Substitutions in a minibinder against endonuclease V

The target was bacterial endonuclease V, a DNA repair enzyme. The site spanned two helices and the loops that follow them, a surface of hydrophobic side chains interspersed with charged ones.

Target sequence, possibly a single domain of the protein: MIACIDVDYRQAADGEPTVAIAACVVLQSWLASEAVAEVVHRIDSVPVYVPGEFYRRELPCVLAVLEQVVQRIHLVVVDGYVVLDEAGTLGLGGHLHAALGGDVAVVGVAKSPFRGNEAAIEVVRGEGKRPLYVTALGVEPAVAAEDLRRMHGRFRLPTMLKRVDRLCRDA

Starting minibinder, 63 residues: MSEIRKAKLSDKITIEFPAGGELDRALADPRNIKGMLVMYEKTGSVDKAFERFKRVRSRIFRR

The two are predicted to dock like this:
Amino acid sequence: MIACIDVDYRQAADGEPTVAIAACVVLQSWLASEAVAEVVHRIDSVPVYVPGEFYRRELPCVLAVLEQVVQRIHLVVVDGYVVLDEAGTLGLGGHLHAALGGDVAVVGVAKSPFRGNEAAIEVVRGEGKRPLYVTALGVEPAVAAEDLRRMHGRFRLPTMLKRVDRLCRDA
Amino acid sequence: MSEIRKAKLSDKITIEFPAGGELDRALADPRNIKGMLVMYEKTGSVDKAFERFKRVRSRIFRR
């Protein structure tokens, strides 16, 4: 099955650690219009944000929600980049791929361009011209980009990626 | 008497554990170091980190 993951960070009260809400929707296939499972997991204390290493805060949260998934997963979709350039500099998804032992496909779907990232494949969905940006490891990026294009929904963001975003924001 | 094994998870983190066990075999594969490091930084415990690492890995596999 496919796991789509997103993380929302909650503003901490003075003197309290930052809290994260990680959500995962599990899909039977790329074409799914509904999840076979939805998981929401609260992380009470997240690592300090390190400028230039954005993955350090989010990667533990992604792994924490994956621990709660009981289905067998062969591909993970994250919000953001797997690689940041043609040289293969790792983004969040690339670090996840490594943390999972390099044995599982990871697809990154970003809503904004990353300056100088010519490794990303642009995917236009819906009636707008603003693309989504696809990177991948463990699967051909072009194959992942076509799968994203075919995902359920008539809008720029596929139904199931919008669903996981709402799950972590609304929890 | 069991031999104590050491493994370097990062430049600043070295862990100790009994040789010959499941953790020893897992860390013989350098591909497992990153995942184990993330879990150890989160838990501060070798045993807890390995149990969590195994839990994630049991759900994730290549097709």
């Amino acid at each position: 099955m496919i796991a789509c993951i997103d993380v929302d960070y909650r503003q901490a009260a003075d003197g309290e650690p930052t809290v994260a809400i990680a959500a995962c929707v599990v899909l039977q296939s790329w074409l799914a219009s509904e999840a076979v499972a939805e998981v929401v997991h609260r992380i009470d204390s997240v690592p300090v944000y390190v400028p230039g290493e954005f993955y350090r805060r989010e990667l533990p949260c992604v792994l924490a929600v994956l621990e709660q998934v009981v289905q067998r997963i062969h591909l993970v979709v994250v919000d953001g980049y797997v690689v940041l350039d043609e040289a293969g500099t790792l983004g969040l998804g690339g670090h996840l791929h490594a943390a999972l032992g390099g044995d599982v496909a990871v697809v990154g779907v970003a809503k904004s361009p990353f300056r100088g990232n010519e490794a990303a494949i642009e995917v236009v969905r819906g009636e707008g011209k603003r693309p989504l940006y696809v990177t991948a490891l463990g699967v051909e990026p072009a194959v992942a980009a076509e799968d994203l294009r075919r995902m359920h929904g008539r809008f720029r963001l596929p139904t199931m990626l919008k669903r996981v975003d709402r799950l972590c924001r609304d929890a | 008497m069991s031999e104590i094994r050491k493994a370097k998870l990062s430049d600043k983190i070295t862990i100790e554990f009994p040789a010959g066990g499941e953790l020893d075999r897992a860390l013989a594969d350098p591909r497992n170091i990153k995942g184990m490091l993330v879990m150890y930084e989160k838990t501060g415990s070798v045993d807890k980190a390995f149990e969590r690492f195994k839990r994630v890995r049991s759900r994730i596999f290549r097709r």

At the start, the binder's second helix lay against target P60, L63, H95, A98 and A99. Its third helix ran past target E67 and L100, and its C-terminal tail followed target R72 to H74 and reached D103. All structures and outcomes here came from prediction, and none was measured in a laboratory. Each variant was made from the best design so far and compared with it.

1. R31E+F53Y was computed to be unfavorable. Binder R31, in the second helix, had touched target G101 and formed a salt bridge with D103, whereas binder F53 only grazed target A99. The variant could not be placed reliably. Repulsion between the new glutamate and D103 was a plausible cause, although the two substitutions were not separated.

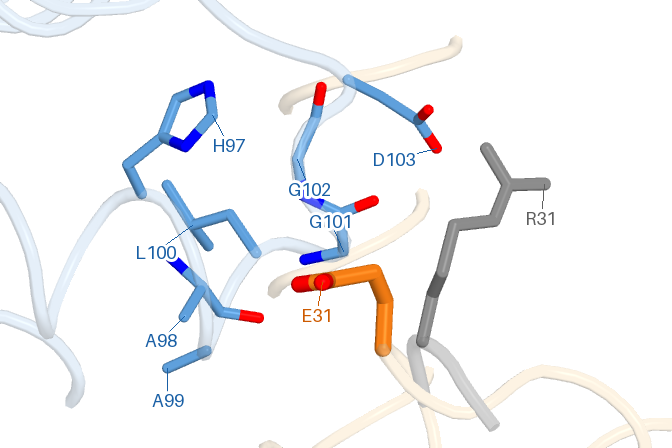
R31E overlaid on the earlier pose near target G101 and D103, with the old side chain gray, the new one orange and target residues blue. In every panel, a dashed line is a polar contact in that particular model; the text goes by what most predictions agree on, which may be fewer bonds.

2. F61W made no appreciable difference. In the tail, either ring rested on target R72 while the backbone hydrogen-bonded to that of target I73. Binder I60 and R63 lost their contacts with target I73 and H74, respectively, and phenylalanine stayed.

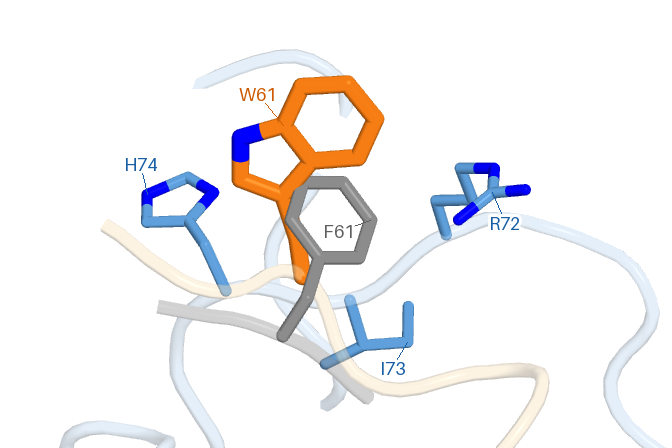
F61W beside target R72, I73 and H74.

3. F53I also came out neutral and was not kept. Isoleucine, like phenylalanine, scarcely reached target A99 from the third helix, so the ring seemed dispensable. A new contact between binder V38 and target L59 brought no evident benefit.

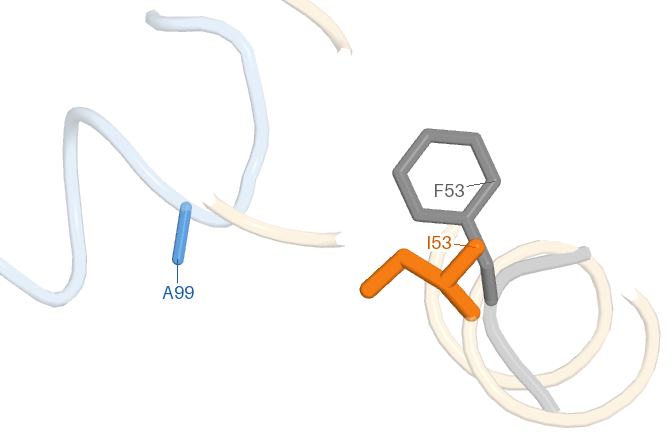
F53I near target A99.

4. R62E left the computed standing about where it was. The tail arginine had lain against target D103, and with glutamate the binder had no well-defined placement. An acid beside an aspartate might have been expected to cost something, so the contacts did not explain the tie.

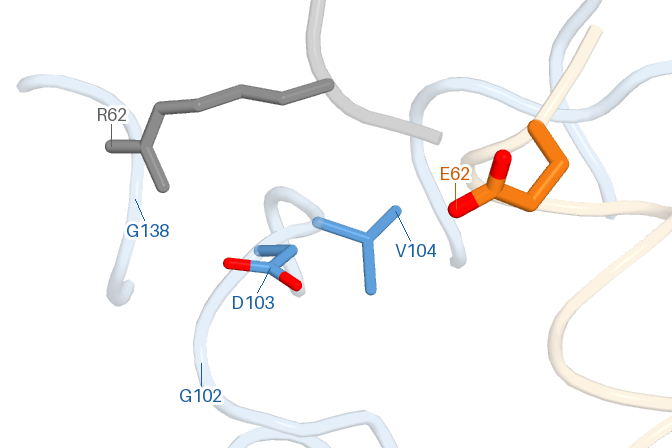
R62E overlaid on the earlier pose near target D103, V104 and G138.

5. R62K was computed to be favorable and was carried forward. Lysine kept the positive charge and the contact with target D103, while binder I60 gained a contact with target L66. The slimmer side chain may have let the tail settle differently.

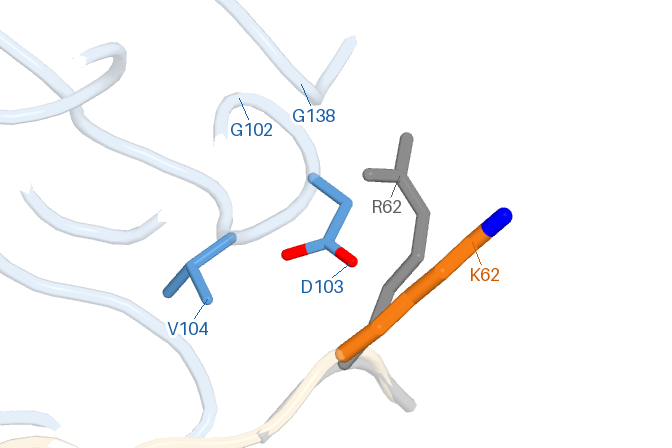
R62K beside target G102, D103 and V104.

6. R59P was computed to be strongly unfavorable. At the end of the third helix, binder R59 had touched target V70 and shared a main-chain hydrogen bond with target I73. Proline lacks an amide hydrogen and restricts the backbone, either of which could explain why no dependable complex emerged.

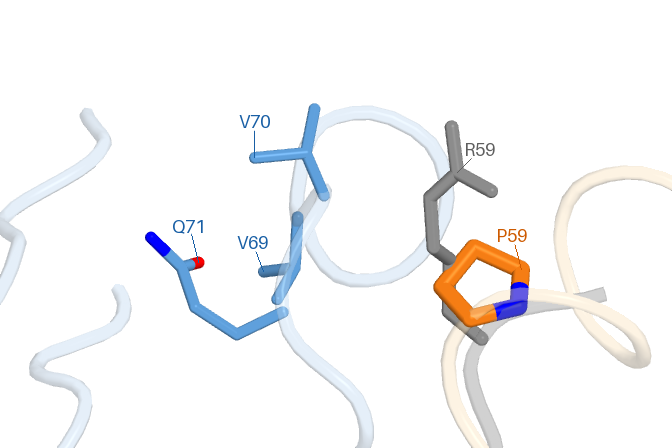
R59P near target V69, V70 and Q71.

7. For G35Y, the prediction was markedly unfavorable. Binder G35, in the second helix, had just brushed target A99, and the tyrosine variant found no clear seat. There was probably too little room between the helices for a large ring.

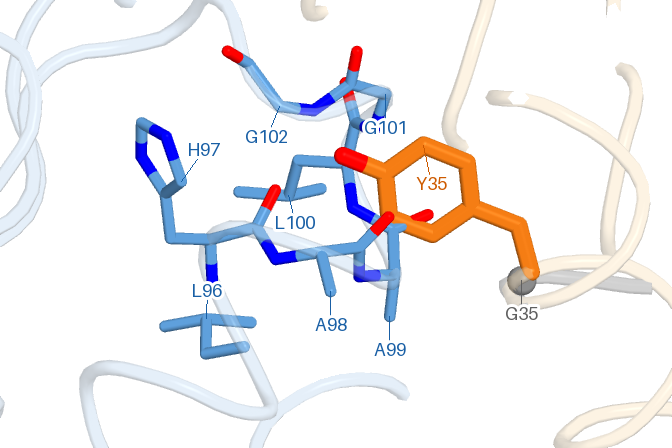
G35Y overlaid on the earlier pose near target A98, A99 and L100.

8. R52H+V56N was computed to be highly unfavorable. Both original residues had pressed on target E67 from the third helix, with R52 also forming a salt bridge, and the variant's position was uncertain. Loss of the charge, replacement of valine by a polar residue poorly suited to helices, or both could have been responsible.

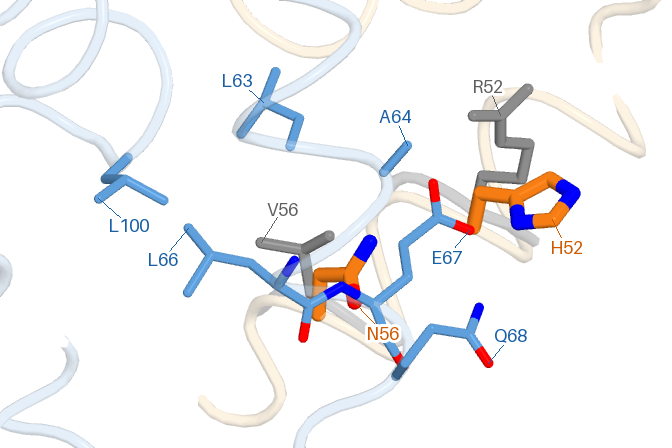
R52H+V56N overlaid on the earlier pose near target L63 and E67.

9. F61E was computed to be favorable and joined R62K in the best design so far. Glutamate preserved the backbone hydrogen bond to target I73 and the contact with R72, and also reached H74. An acid probably suited these neighbors better than a ring did, though no salt bridge appeared. The gain came despite binder R59, I60 and R63 losing contacts with target V70, L66 and H74, respectively.

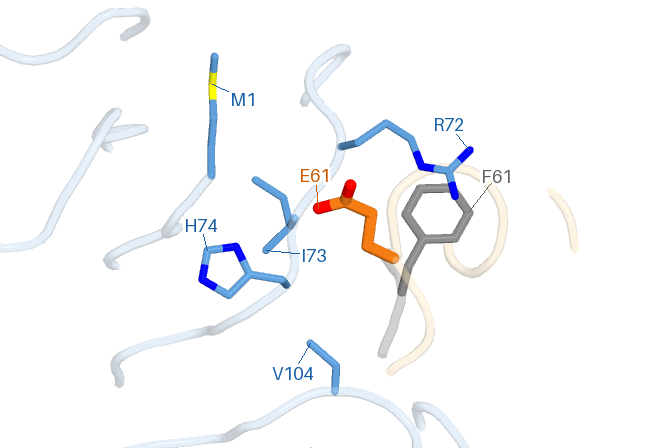
F61E beside target R72, I73 and H74.

10. R57I proved strongly unfavorable in the computation. Isoleucine still met target L100 from the third helix but could not replace the arginine's salt bridge with target D103. New contacts from binder M39 to target E67 and binder R59 to target V70 did not compensate, suggesting that the long, charged side chain mattered.

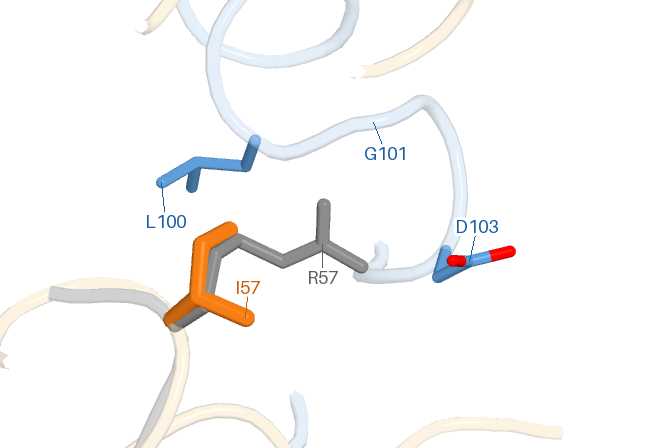
R57I near target L100, G101 and D103.

11. R31D was computed to be unfavorable. Aspartate retained the contact with target G101 but lost the salt bridge to D103. This single substitution supported the reading of the first variant, that an acid at binder position 31 was a poor neighbor for the target's aspartate.

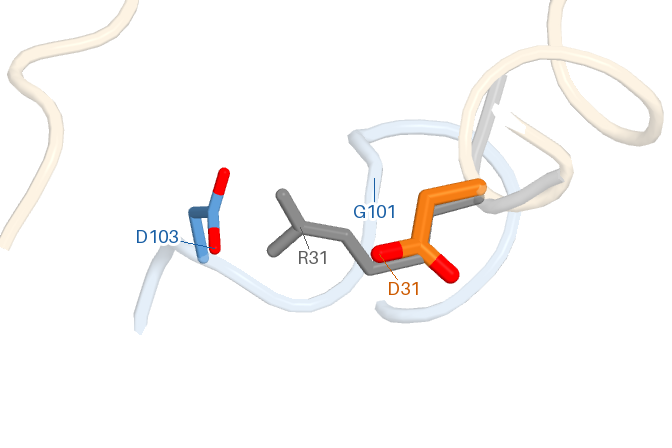
R31D beside target G101 and D103.

12. The prediction for I60M+K62Y was unfavorable. Methionine kept the tail's contacts with target L100 and V104 and added I73, while tyrosine stayed against target D103 without a positive charge. Binder R55 and R59 also gained contacts, so more packing did not mean a better design. Neither substitution could be blamed individually.

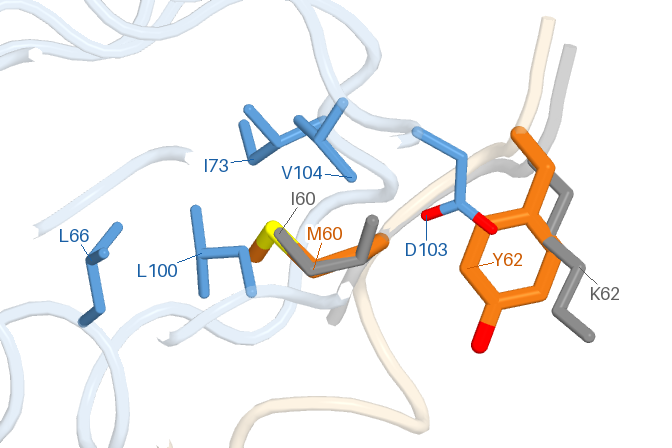
I60M+K62Y among target I73, L100, D103 and V104.

13. E41D was computed to be neutral and was not adopted. Binder E41, in the second helix, had only skimmed target R56, and the shorter aspartate made no consistent contact. That marginal touch seemed expendable, at least with the negative charge preserved.

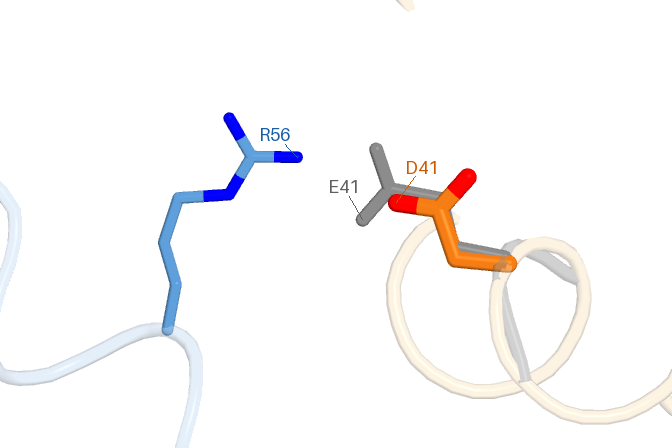
E41D near target R56.

14. M39Q was computed to be sharply unfavorable. Methionine had rested on target L63 from the middle of the second helix, and with glutamine the docking became uncertain. The side chains are similar in length, so the likely problem was a polar amide against a hydrophobic patch.

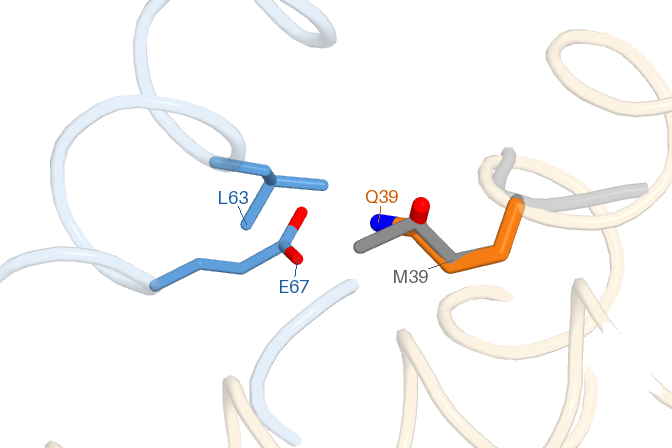
M39Q overlaid on the earlier pose near target L63 and E67.

15. With E41A, the computed outcome was very unfavorable. The variant had no trustworthy placement, which the glutamate's faint contact with target R56 did not readily explain. Since aspartate had been tolerated, negative charge may have mattered more than direct contact.

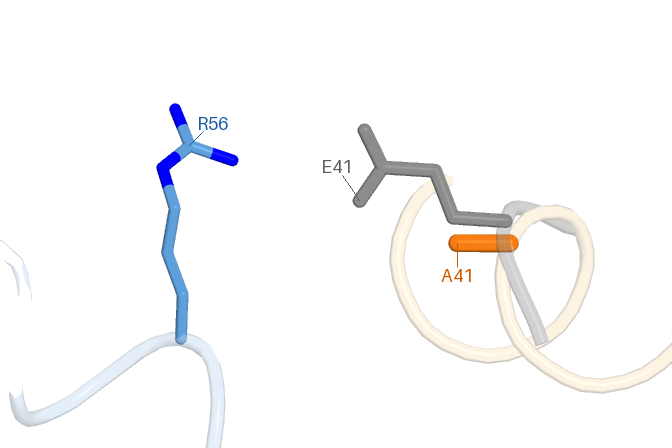
E41A overlaid on the earlier pose near target R56.

16. V56I was computed to be unfavorable. Isoleucine kept the contact with target E67 and reached L63, but binder R57 no longer leaned on target L100, and binder R59 exchanged target V69 for V70. The extra carbon may have nudged the third helix out of its fit.

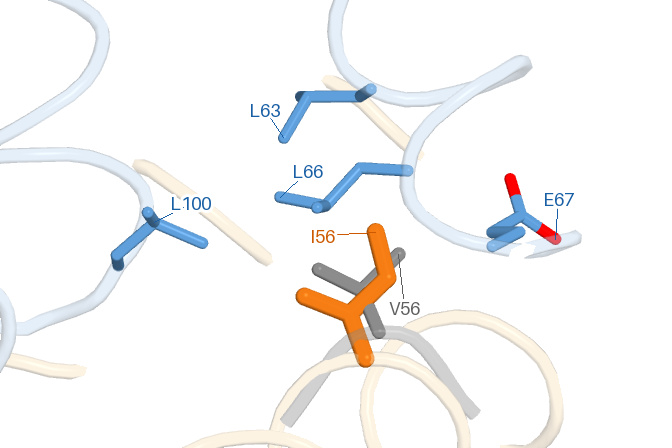
V56I among target L63, L66, E67 and L100.

17. K34P was computed to be favorable and was retained. In the second helix, lysine had hydrogen-bonded to target H95 and lain across H95, A98 and A99, whereas proline touched only A98. Binder V38 gained packing with target L59 and binder R55 with target E67, while binder E61 left target R72. Proline can be tolerated near the start of a helix and may have reseated this one, but the contacts gave no clear explanation.

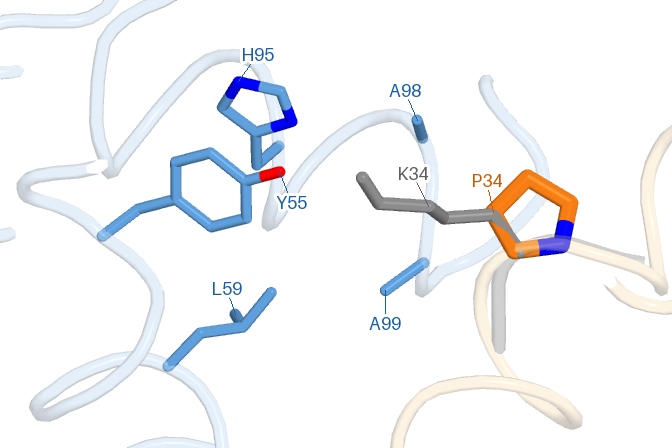
K34P near target L59, H95, A98 and A99.

18. I60Y+K62Y was computed to be strongly unfavorable. Binder I60 had nestled against target L100 and V104, and binder K62 against target D103; the variant could not be positioned with any certainty. Tyrosine may have been too bulky at position 60, but K62Y was present here as in variant 12 and was never tested alone.

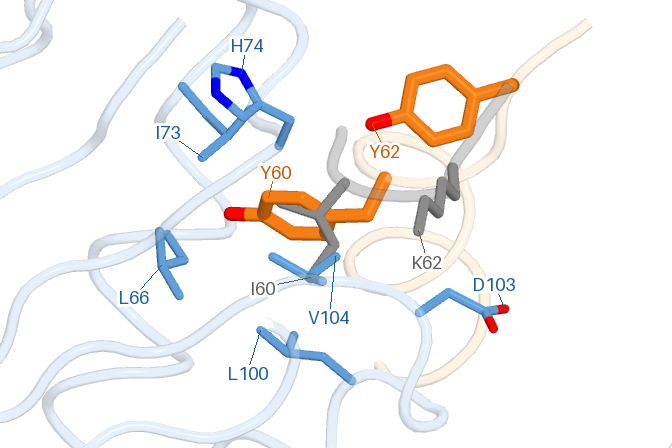
I60Y+K62Y overlaid on the earlier pose near target L100, D103 and V104.

19. P34F+K42V was computed to be favorable, and both substitutions were kept. Phenylalanine extended the contact with target A98 to L59, H95 and A99. Binder K42 had been hydrogen-bonded to the backbone of target S45, and valine instead sat on target P60, which binder V38 no longer touched. Both substitutions plausibly improved the second helix's hydrophobic fit, though their shares could not be separated.

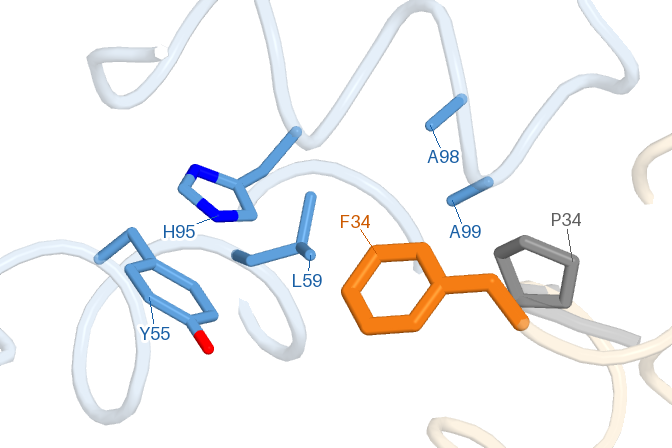
P34F among target Y55, L59, H95, A98 and A99.

The best design overall was variant 19, which differed from the start by K34F+K42V+F61E+R62K. It was computed to be far more favorable than the start, and its interface was predicted with confidence.

Final sequence: MSEIRKAKLSDKITIEFPAGGELDRALADPRNIFGMLVMYEVTGSVDKAFERFKRVRSRIEKR

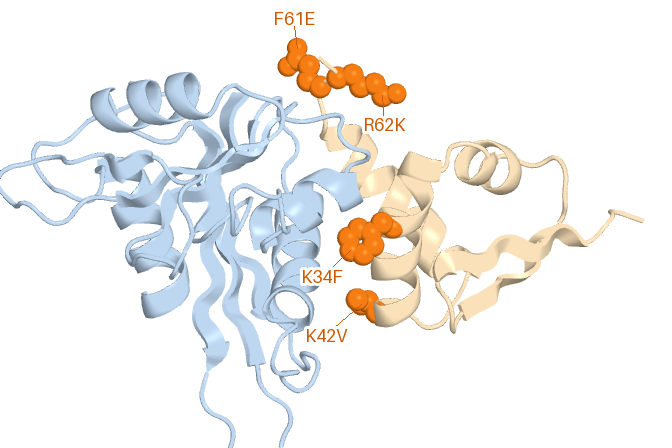
The whole final complex, with the target pale blue, the binder pale orange and the side chains that differ from the start as orange spheres.

Against this target, the predictions favored a nonpolar face on the second helix, with binder F34, V38, M39 and V42 covering target L59, P60, L63, H95, A98 and A99. Around it they favored complementary charges: binder R31 at target D103, binder R52 and R55 at target E67, and an acid at binder position 41 near target R56. Arginine was also preferred at binder position 57, although in the final complex it bonded to the backbone of target A99 and L100 instead of pairing with D103. Toward the C terminus, the preferred arrangement had main-chain hydrogen bonds from binder R59 and E61 to target I73, the E61 side chain beside target H74, binder I60 on target L100 and V104, and binder K62 beside target D103.

In the binder, the predictions argued against an acid at 31, a large ring at 35, a polar amide at 39, loss of charge at 41 or 57, extra bulk at 56 and proline at 59. Replacing I60 with methionine or tyrosine was also disfavored, but was only tested alongside K62Y.